# Minibinder mutants against a phosphohistidine phosphatase

The target is the 14 kDa phosphohistidine phosphatase of Perkinsus olseni.

Target sequence: MSSYRATEGPTTNASDQAAAAAIRERSAASGAATNAEGEGSLLNKVASEAYRTMPGVEFDGGAFDWNSDNTFKYVLMEADDPDDGGKCRHLVRGLTWAEYHQESAAPTIDELEAAGLRWRILGGGRIKYNAERKSLHIYGHRQ

Starting binder: DDNDPKNILTKSFEIKAEDKDGNKVTIYVDIEYRKISGRMSVIIENIPPELIPRFIQVVLSIDALPIITQASLDLLERKLREVVN

Predicted starting complex, target first:
């Protein structure tokens, strides 16, 4: 079965790989970070508030328009519950203009790090929408 | 082999729904997951735009599971039906 791979955008592959490596480096650093203690009472409150209020899904910073054709890249992320190490939240971020997935996640990563939340990248992919057919194709892979 | 049918999970179904204007619609969903590569492909047709964010959230939350099996795809169907109802 030939699933048509819509894109032949190979000229950005090296840039995509470099950006992916940068995100993996930030993700590994986040995973190695230790939770603050004593002086971290304010940090724990900030982390807990951010964890509870951060939107689960955002595309184009929350301003997406599903009445037009769209193609965007997304990143699937995980942020650890700062109050319960056995729990986490899944976050999805995407941009219609992103040449690479990092751009869709970068503001969220900045917020997670500023709040002191541990996070990691789980995977990414593309979402293609055809407005006339009201057709949505989600395709991605796990890391 | 990633293309061996033994390594590909699939599920197809329809969901009866209403759009925001009260029109009855049938949403078609086709799911394919390739176990070796970890690639997921979900095609959703005839989806009312107001349901798209929630459908995307549900689909991607299943992709976050550490192991995906046929039961995972069955769970995805149930969760998508819950979005509509």
């Amino acid at each position: 079965m030939s699933s048509y791979r819509a894109t032949e955008g190979p000229t950005t592959n090296a840039s995509d790989q470099a950006a992916a490596a940068a995100i993996r480096e930030r993700s590994a650093a986040s995973g190695a970070a230790t939770n603050a203690e004593g002086e971290g009472s304010l940090l724990n409150k900030v982390a807990s508030e951010a964890y509870r209020t951060m939107p689960g899904v955002e595309f184009d910073g929350g301003a997406f328009d599903w009445n037009s054709d769209n193609t965007f890249k997304y990143v699937l992320m995980e942020a650890d519950d700062p109050d319960d190490g056995g729990k986490c939240r899944h976050l999805v971020r995407g941009l219609t203009w992103a040449e690479y997935h990092q751009e869709s996640a970068a503001p969220t990563i900045d917020e997670l790090e500023a709040a002191g939340l541990r996070w990691r990248i789980l995977g990414g992919g593309r979402i293609k929408y055809n407005a006339e057919r009201k057709s949505l194709h989600i395709y991605g892979h796990r890391q | 082999d990633d293309n061996d049918p033994k390594n590909i999970l699939t599920k197809s179904f329809e969901i009866k729904a209403e759009d925001k204007d009260g029109n009855k619609v049938t949403i078609y969903v086709d799911i394919e997951y390739r176990k070796i590569s970890g690639r997921m492909s979900v095609i959703i047709e005839n989806i009312p735009p107001e349901l798209i964010p929630r459908f995307i959230q549900v689909v991607l939350s299943i992709d976050a599971l550490p192991i995906i099996t046929q039961a995972s795809l069955d769970l995805l169907e149930r969760k998508l039906r819950e979005v509509v109802n």

All structures and binding outcomes here are predictions from modeled interfaces, not measurements.

## Strand 3 and its neighbors

If G38L+I43E+E45I is introduced into the binder, predicted binding stays about the same. Binder Glu45 gives up its salt bridge to target Arg133, but the new Glu43 takes it over while still lying against target His137, which may explain the even result. Leu38 lacks the backbone hydrogen bond that Gly38 makes to target Arg142. The starting design stays.

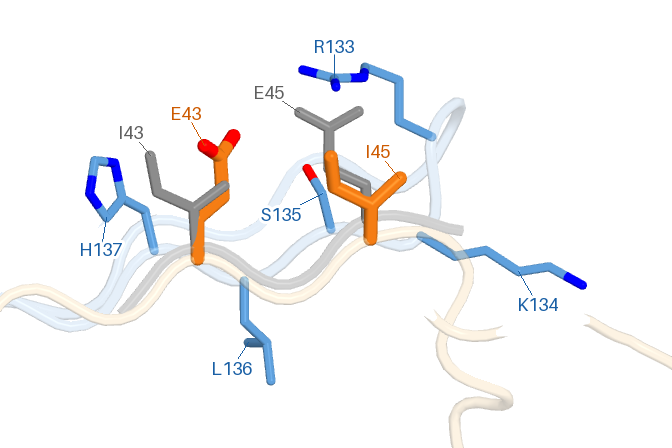
I43E and E45I beside target Arg133 through His137, with old side chains in gray, new ones in orange and target residues in blue. These views use one predicted model apiece and draw its polar contacts as dashes; the text goes by what most predictions agree on, which may be fewer bonds.

I52E leaves the binder plainly weaker in the prediction. Ile52, on helix 1, rests against target Trp66, Tyr129 and Leu136. Glutamate keeps those neighbors and adds a hydrogen bond to Tyr129, but that probably cannot repay the cost of placing a charge among hydrophobic groups.

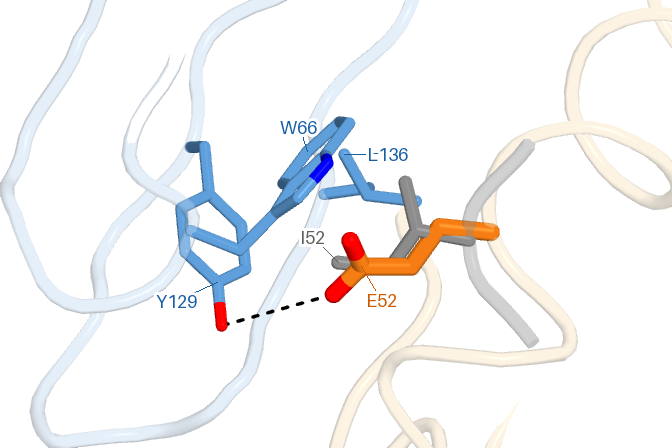
I52E with target Trp66, Tyr129 and Leu136.

Y33W is worth a look because it does not move predicted binding. Tyr33, on strand 2, only grazes target Arg142, whereas the larger tryptophan lies against it. The added contact brings no evident benefit, and tyrosine stays.

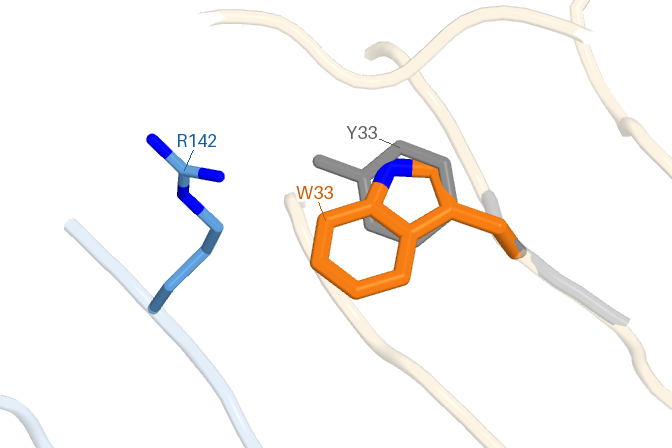
Y33W near target Arg142, with the old binder laid onto the new pose.

The V59Q mutant's computed affinity seems about the same as that of the best design so far. Valine and glutamine both contact target Ile138 from helix 1, so this spot appears to tolerate a polar side chain. Valine is kept.

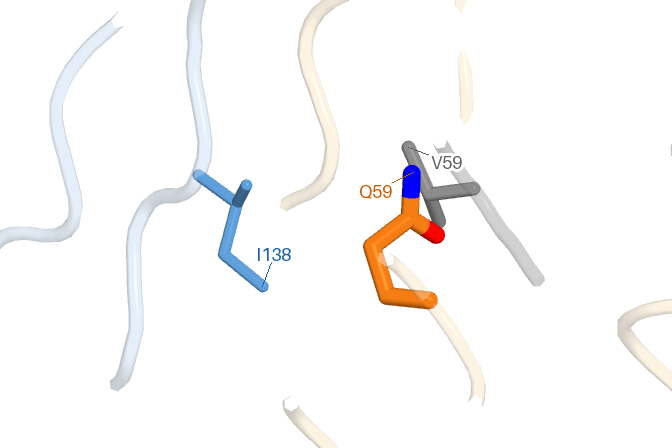
V59Q against target Ile138.

The model suggests that G38S+V42N+I47Q leaves affinity far lower than before. Binder Gly38, Val42 and Ile47 make backbone hydrogen bonds to target Arg142, Ile138 and Lys134, spanning the stretch where the two proteins pair strands. The mutant cannot be placed reliably on the target. Polar replacements may unsettle the pairing, but no single mutation can be blamed.

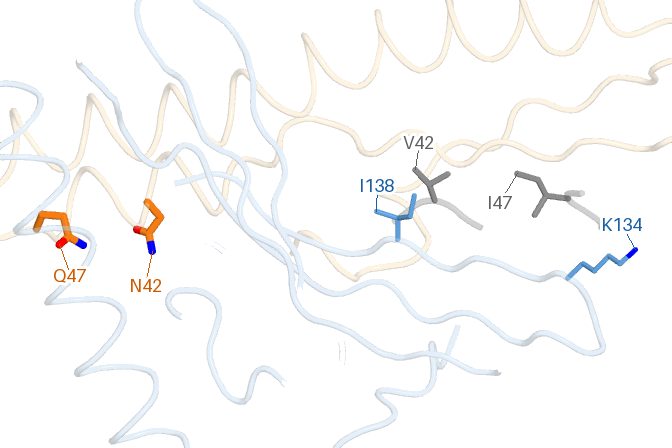
I47Q and V42N near target Lys134 and Ile138, with the mutant laid onto the earlier design's pose.

## Helix 1 and the start of strand 3

I'd call M40L+Q57E+D63Y a predicted winner, by a large margin. Leu40 keeps the backbone hydrogen bond to target Gly140, and Glu57 touches target Val57 as glutamine did. The striking change is at helix position 63, where aspartate only brushed target Arg142. Tyrosine reaches target Tyr74, Leu76, Leu122, Gly123, His141 and Arg142, and hydrogen bonds to Tyr74 and the His141 backbone. Binder Pro49 also gains contact with target Lys134.

An aromatic ring with a polar tip suits such a partly hydrophobic pocket, so Tyr63 is the likeliest source of the gain, though it is not tested alone. All three mutations are carried forward.

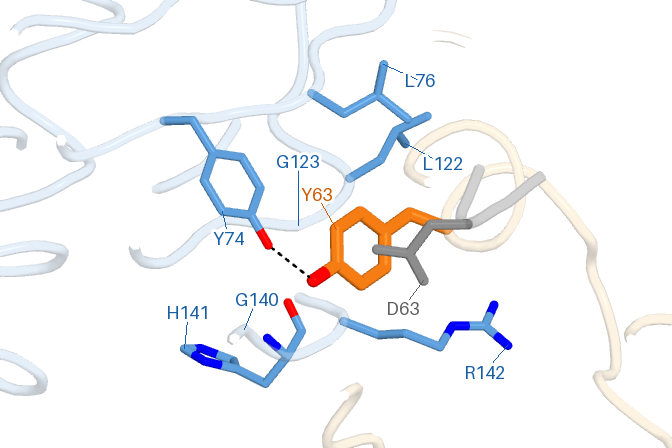
D63Y among target Tyr74, Leu76, Leu122, Gly123 and Gly140 through Arg142.

If R39S is introduced, binding is predicted to improve plainly. At this strand position, both arginine and serine make only marginal contact with target Gly140 and His141, so the contacts do not explain the gain. Removing a positive charge near target Arg142 might help. Ser39 joins the best design so far.

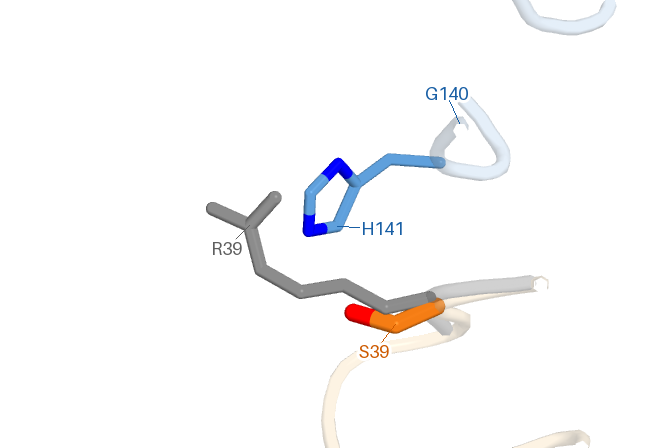
R39S beside target Gly140 and His141.

## The paired strands

V42H+I44Y+I47D leaves the binder much weaker in the model. The pose shifts and the strands slip by two residues: binder position 42 now bonds to the backbone of target Leu136 instead of Ile138, and position 44 to Lys134 instead of Leu136. Binder Gly38 and Leu40 lose their backbone bonds, and the contacts of Ile44 and Ile47 with target Leu136 disappear. The original branched hydrophobic side chains probably help hold the strands in register.

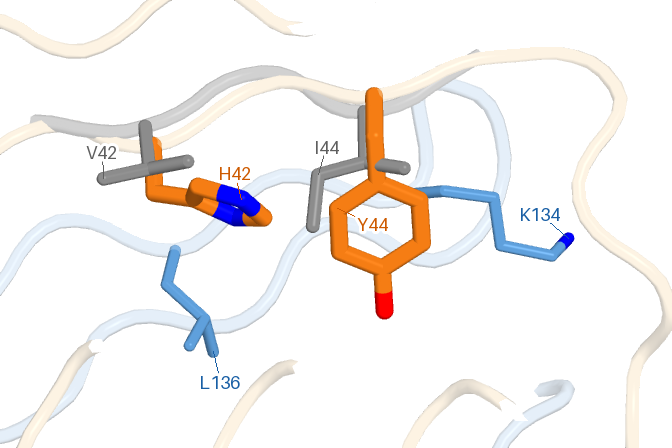
V42H and I44Y with target Lys134 and Leu136, the old binder laid onto the new pose.

V42K+E45Q+Y63R is worth a look because it sharply impairs predicted binding. Lys42 keeps its backbone bond to target Ile138, but Gln45 cannot form the salt bridge to target Arg133. Arg63 still hydrogen bonds to target Tyr74, yet loses the ring's broad packing and brings a positive charge close to target Arg142. Binder Gly38 and Leu40 again lose their backbone bonds. Any of these changes could contribute.

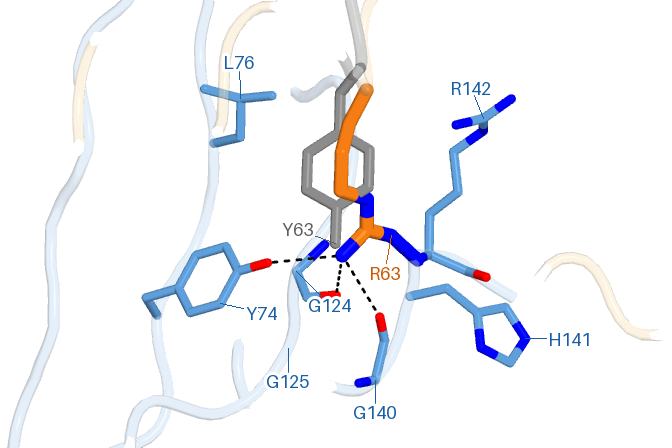
Y63R among target Tyr74, Leu76, Gly124, Gly125 and Gly140 through Arg142.

## Along helix 1 and its flanking loops

The E57L+A64V+I68F mutant's computed affinity appears plainly lower than that of the best design so far. Leu57 adds contact with target His90, and Val64 with target Leu76 and Leu122. However, Phe68 loses the loop's hold on target Arg142 that isoleucine provided, and binder Tyr63 parts from target Tyr74 and Leu76. Extra bulk beside Tyr63 may crowd it out.

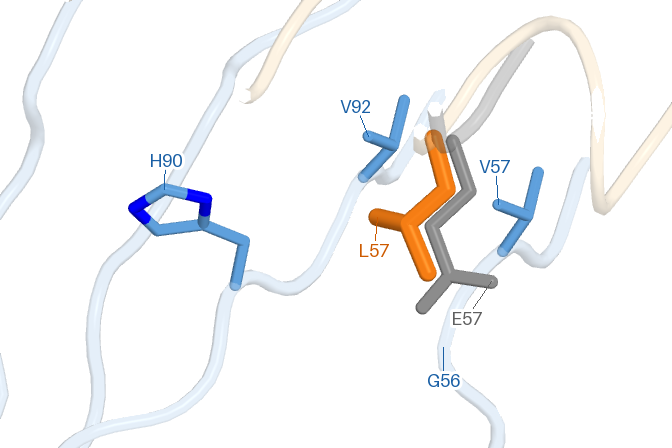
E57L with target Gly56, Val57, His90 and Val92.

The model suggests that P53E+Y63F+P66A leaves affinity plainly lower than before. Glu53 trades proline's contact with target Val57 for packing and a hydrogen bond with target Trp66, while binder position 66 remains peripheral. Phe63 stays against target Gly140, His141 and Arg142, but lacks the hydroxyl that bonds to target Tyr74 and no longer packs against target Leu76 or Leu122. That hydroxyl may seat the ring, although the other mutations cloud the comparison.

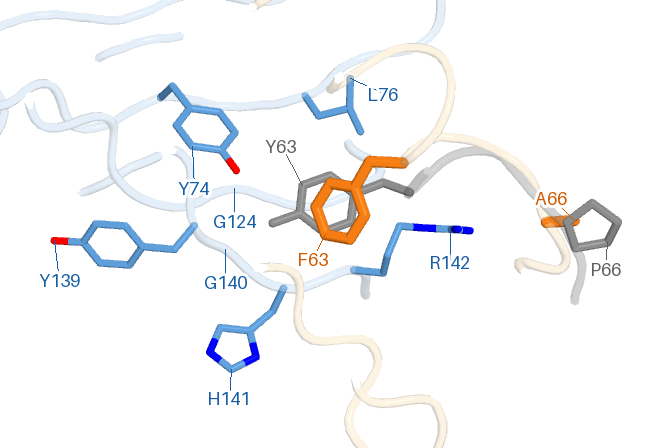
Y63F and P66A near target Tyr74, Leu76, Gly124 and Tyr139 through Arg142.

I'd call I47P+P53Q+E57D a heavy loser for predicted binding. Pro47 loses isoleucine's backbone bond to target Lys134, consistent with proline having no amide hydrogen, and hardly reaches target Leu136. Gln53 and the shorter Asp57 both let go of target Val57. The pose shifts, and binder Tyr63 loses its hydrogen bond to target Tyr74.

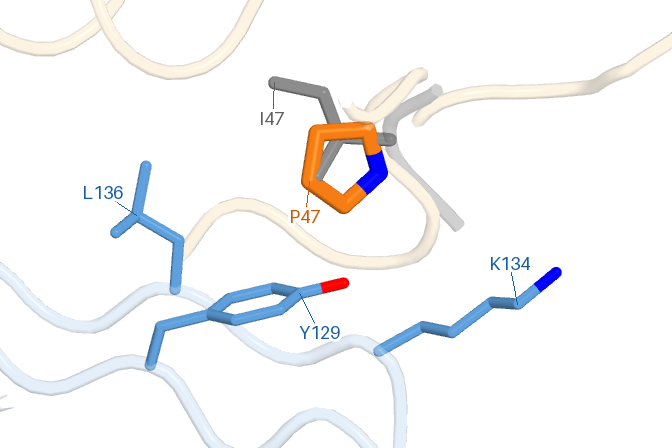
I47P near target Tyr129, Lys134 and Leu136, with the old binder laid onto the new pose.

If I52V is introduced, predicted binding weakens greatly. Valine is just one carbon smaller and still touches target Trp66, Tyr129 and Leu136. Farther along the helix, though, binder Tyr63 loses its bond to target Tyr74 and its contacts with target Leu122 and Gly123. Perhaps the smaller side chain lets the helix settle differently. Together with I52E, this suggests that position 52 needs both the size and the hydrophobicity of isoleucine.

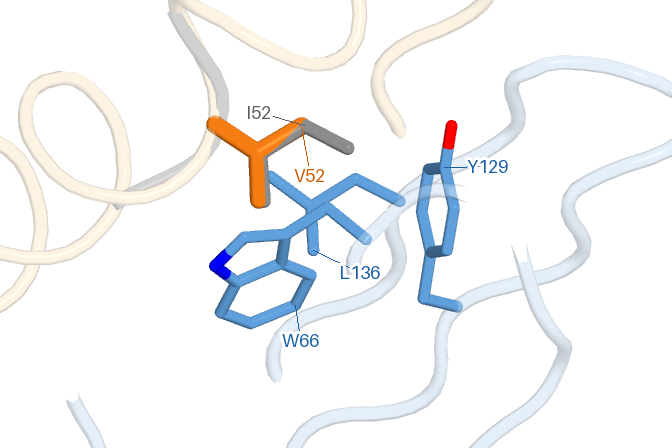
I52V with target Trp66, Tyr129 and Leu136, the old binder laid onto the new pose.

L40Y+E57Q+Y63F leaves a far weaker binder, by prediction. Tyr40 reaches from the strand into the pocket, hydrogen bonding to target Tyr74 and contacting target Leu76. Phe63 is left with only a backbone bond to target Arg142, while Gln57 still touches target Val57. The two rings appear to compete for one site, and filling it from the strand does not rescue this mutant.

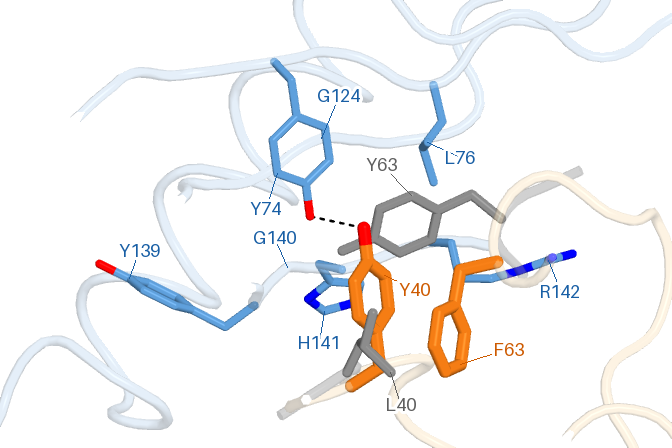
Y63F and L40Y near target Tyr74, Leu76, Gly124 and Tyr139 through Arg142, with the old binder laid onto the new pose.

P53Q+Y63F+L65E is worth a look because it severely reduces predicted binding. Gln53 gives up target Val57, and Glu65 keeps the loop's backbone bond to target Arg142 without adding a salt bridge. Phe63 touches target Leu76 but again loses target Tyr74 and Leu122. Every mutant containing Phe63 is predicted to fare worse, though each carries other mutations too.

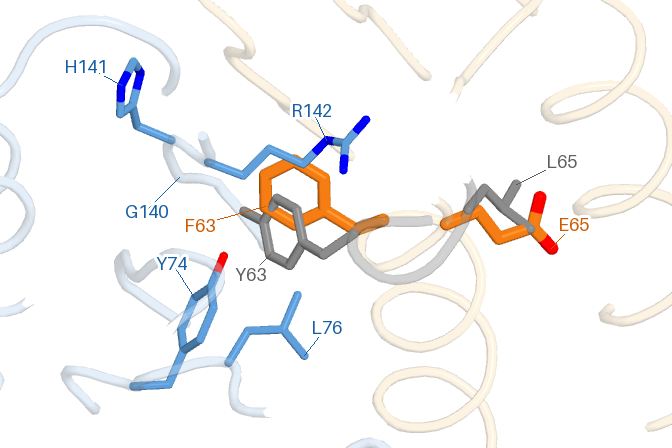
Y63F and L65E near target Tyr74, Leu76 and Gly140 through Arg142, with the old binder laid onto the new pose.

## Around binder position 60

The L60M mutant's modeled affinity looks far lower than that of the best design so far. Methionine contacts target Tyr74 and Val92 just as leucine does, but binder Tyr63, one helical turn away, loses target Tyr74 and Leu122. Hydrophobicity alone seems insufficient here. Leucine's branched shape may be what lets the neighboring ring fit.

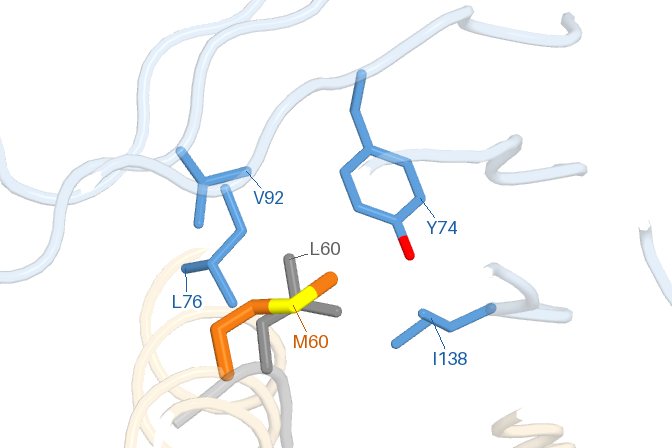
L60M among target Tyr74, Leu76, Val92 and Ile138, with the old binder laid onto the new pose.

The model suggests that S41Y+I43S+L60K leaves affinity far lower than before. On the strand, Tyr41 gains contacts with target Pro10, His137 and Tyr139, and Ser43 swaps packing against His137 for a hydrogen bond. Lys60 bonds to target Tyr74 but places a charge beside target Leu76 and Val92, and binder Tyr63 loses target Leu122. The cost of burying that charge may outweigh the new contacts.

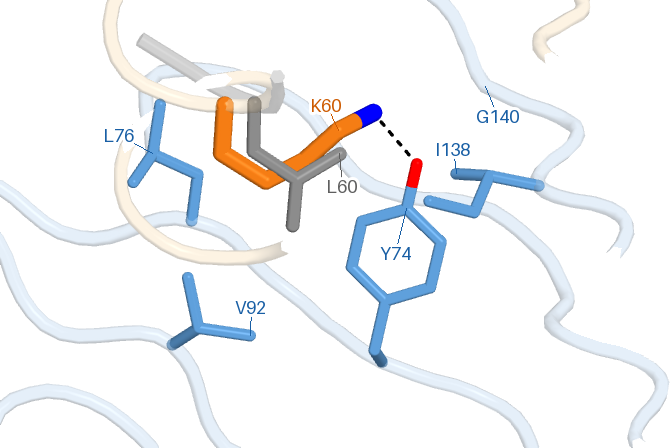
L60K among target Tyr74, Leu76, Val92, Ile138 and Gly140, with the old binder laid onto the new pose.

I'd call S39N+L60E+A64P a predicted loser by a wide margin. Asn39 stays at the fringe of the interface. Glu60 hydrogen bonds to target Tyr74 but sits against hydrophobic target Val92, and Pro64 touches target His90 while probably straining the helix. Binder Tyr63 stops packing against target Tyr74 and Leu122, and Gly38 loses its backbone bond. All three replacements of Leu60 thus coincide with a disturbed Tyr63.

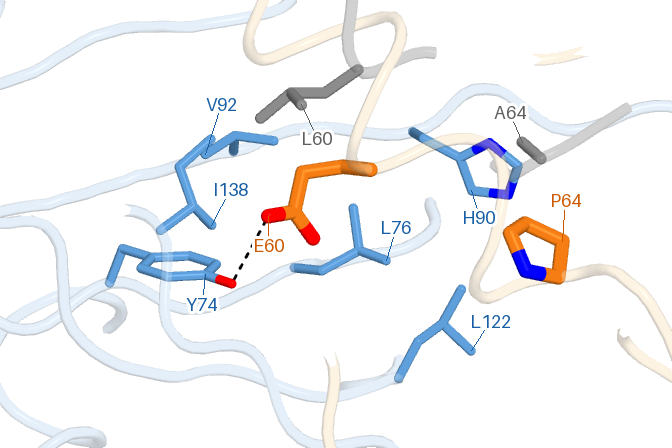
L60E and A64P among target Tyr74, Leu76, His90, Val92, Leu122 and Ile138.

## The whole interface

The best design overall carries R39S+M40L+Q57E+D63Y. It is predicted to bind far better than the starting design, and its interface is modeled with confidence.

Final binder: DDNDPKNILTKSFEIKAEDKDGNKVTIYVDIEYRKISGSLSVIIENIPPELIPRFIEVVLSIYALPIITQASLDLLERKLREVVN

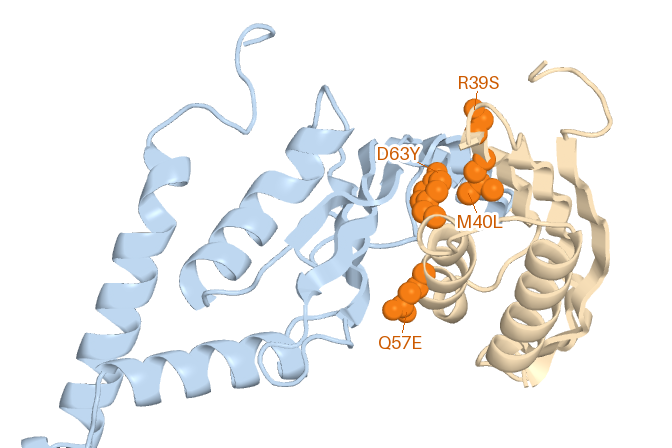
The final complex, with the target in pale blue, the binder in pale orange and side chains that differ from the start as orange spheres.

The predictions favor a binder that pairs a strand with target Lys134 through Arg142, using backbone bonds from Gly38, Leu40, Val42, Ile44, Asn46 and Ile47. They favor branched hydrophobic side chains at binder positions 42, 44 and 47, serine over arginine at 39, and an acid within reach of target Arg133, from position 45 or possibly 43.

On the helix, they favor Ile52 against target Trp66, Tyr129 and Leu136, and Leu60 against target Tyr74 and Val92. Binder Ile56, never varied, covers target Phe59, Ile127 and Leu136. Tyrosine is preferred at 63, with its ring against target Leu76 and Leu122 and its hydroxyl bonded to target Tyr74. Binder positions 33 and 59 tolerate the substitutions tried.

The predictions argue against charges in the hydrophobic patches, proline at 47 or 64, bulk that crowds Tyr63, and even conservative swaps at 52 and 60. New contacts seem to count for little when the strand pairing slips or Tyr63 is displaced.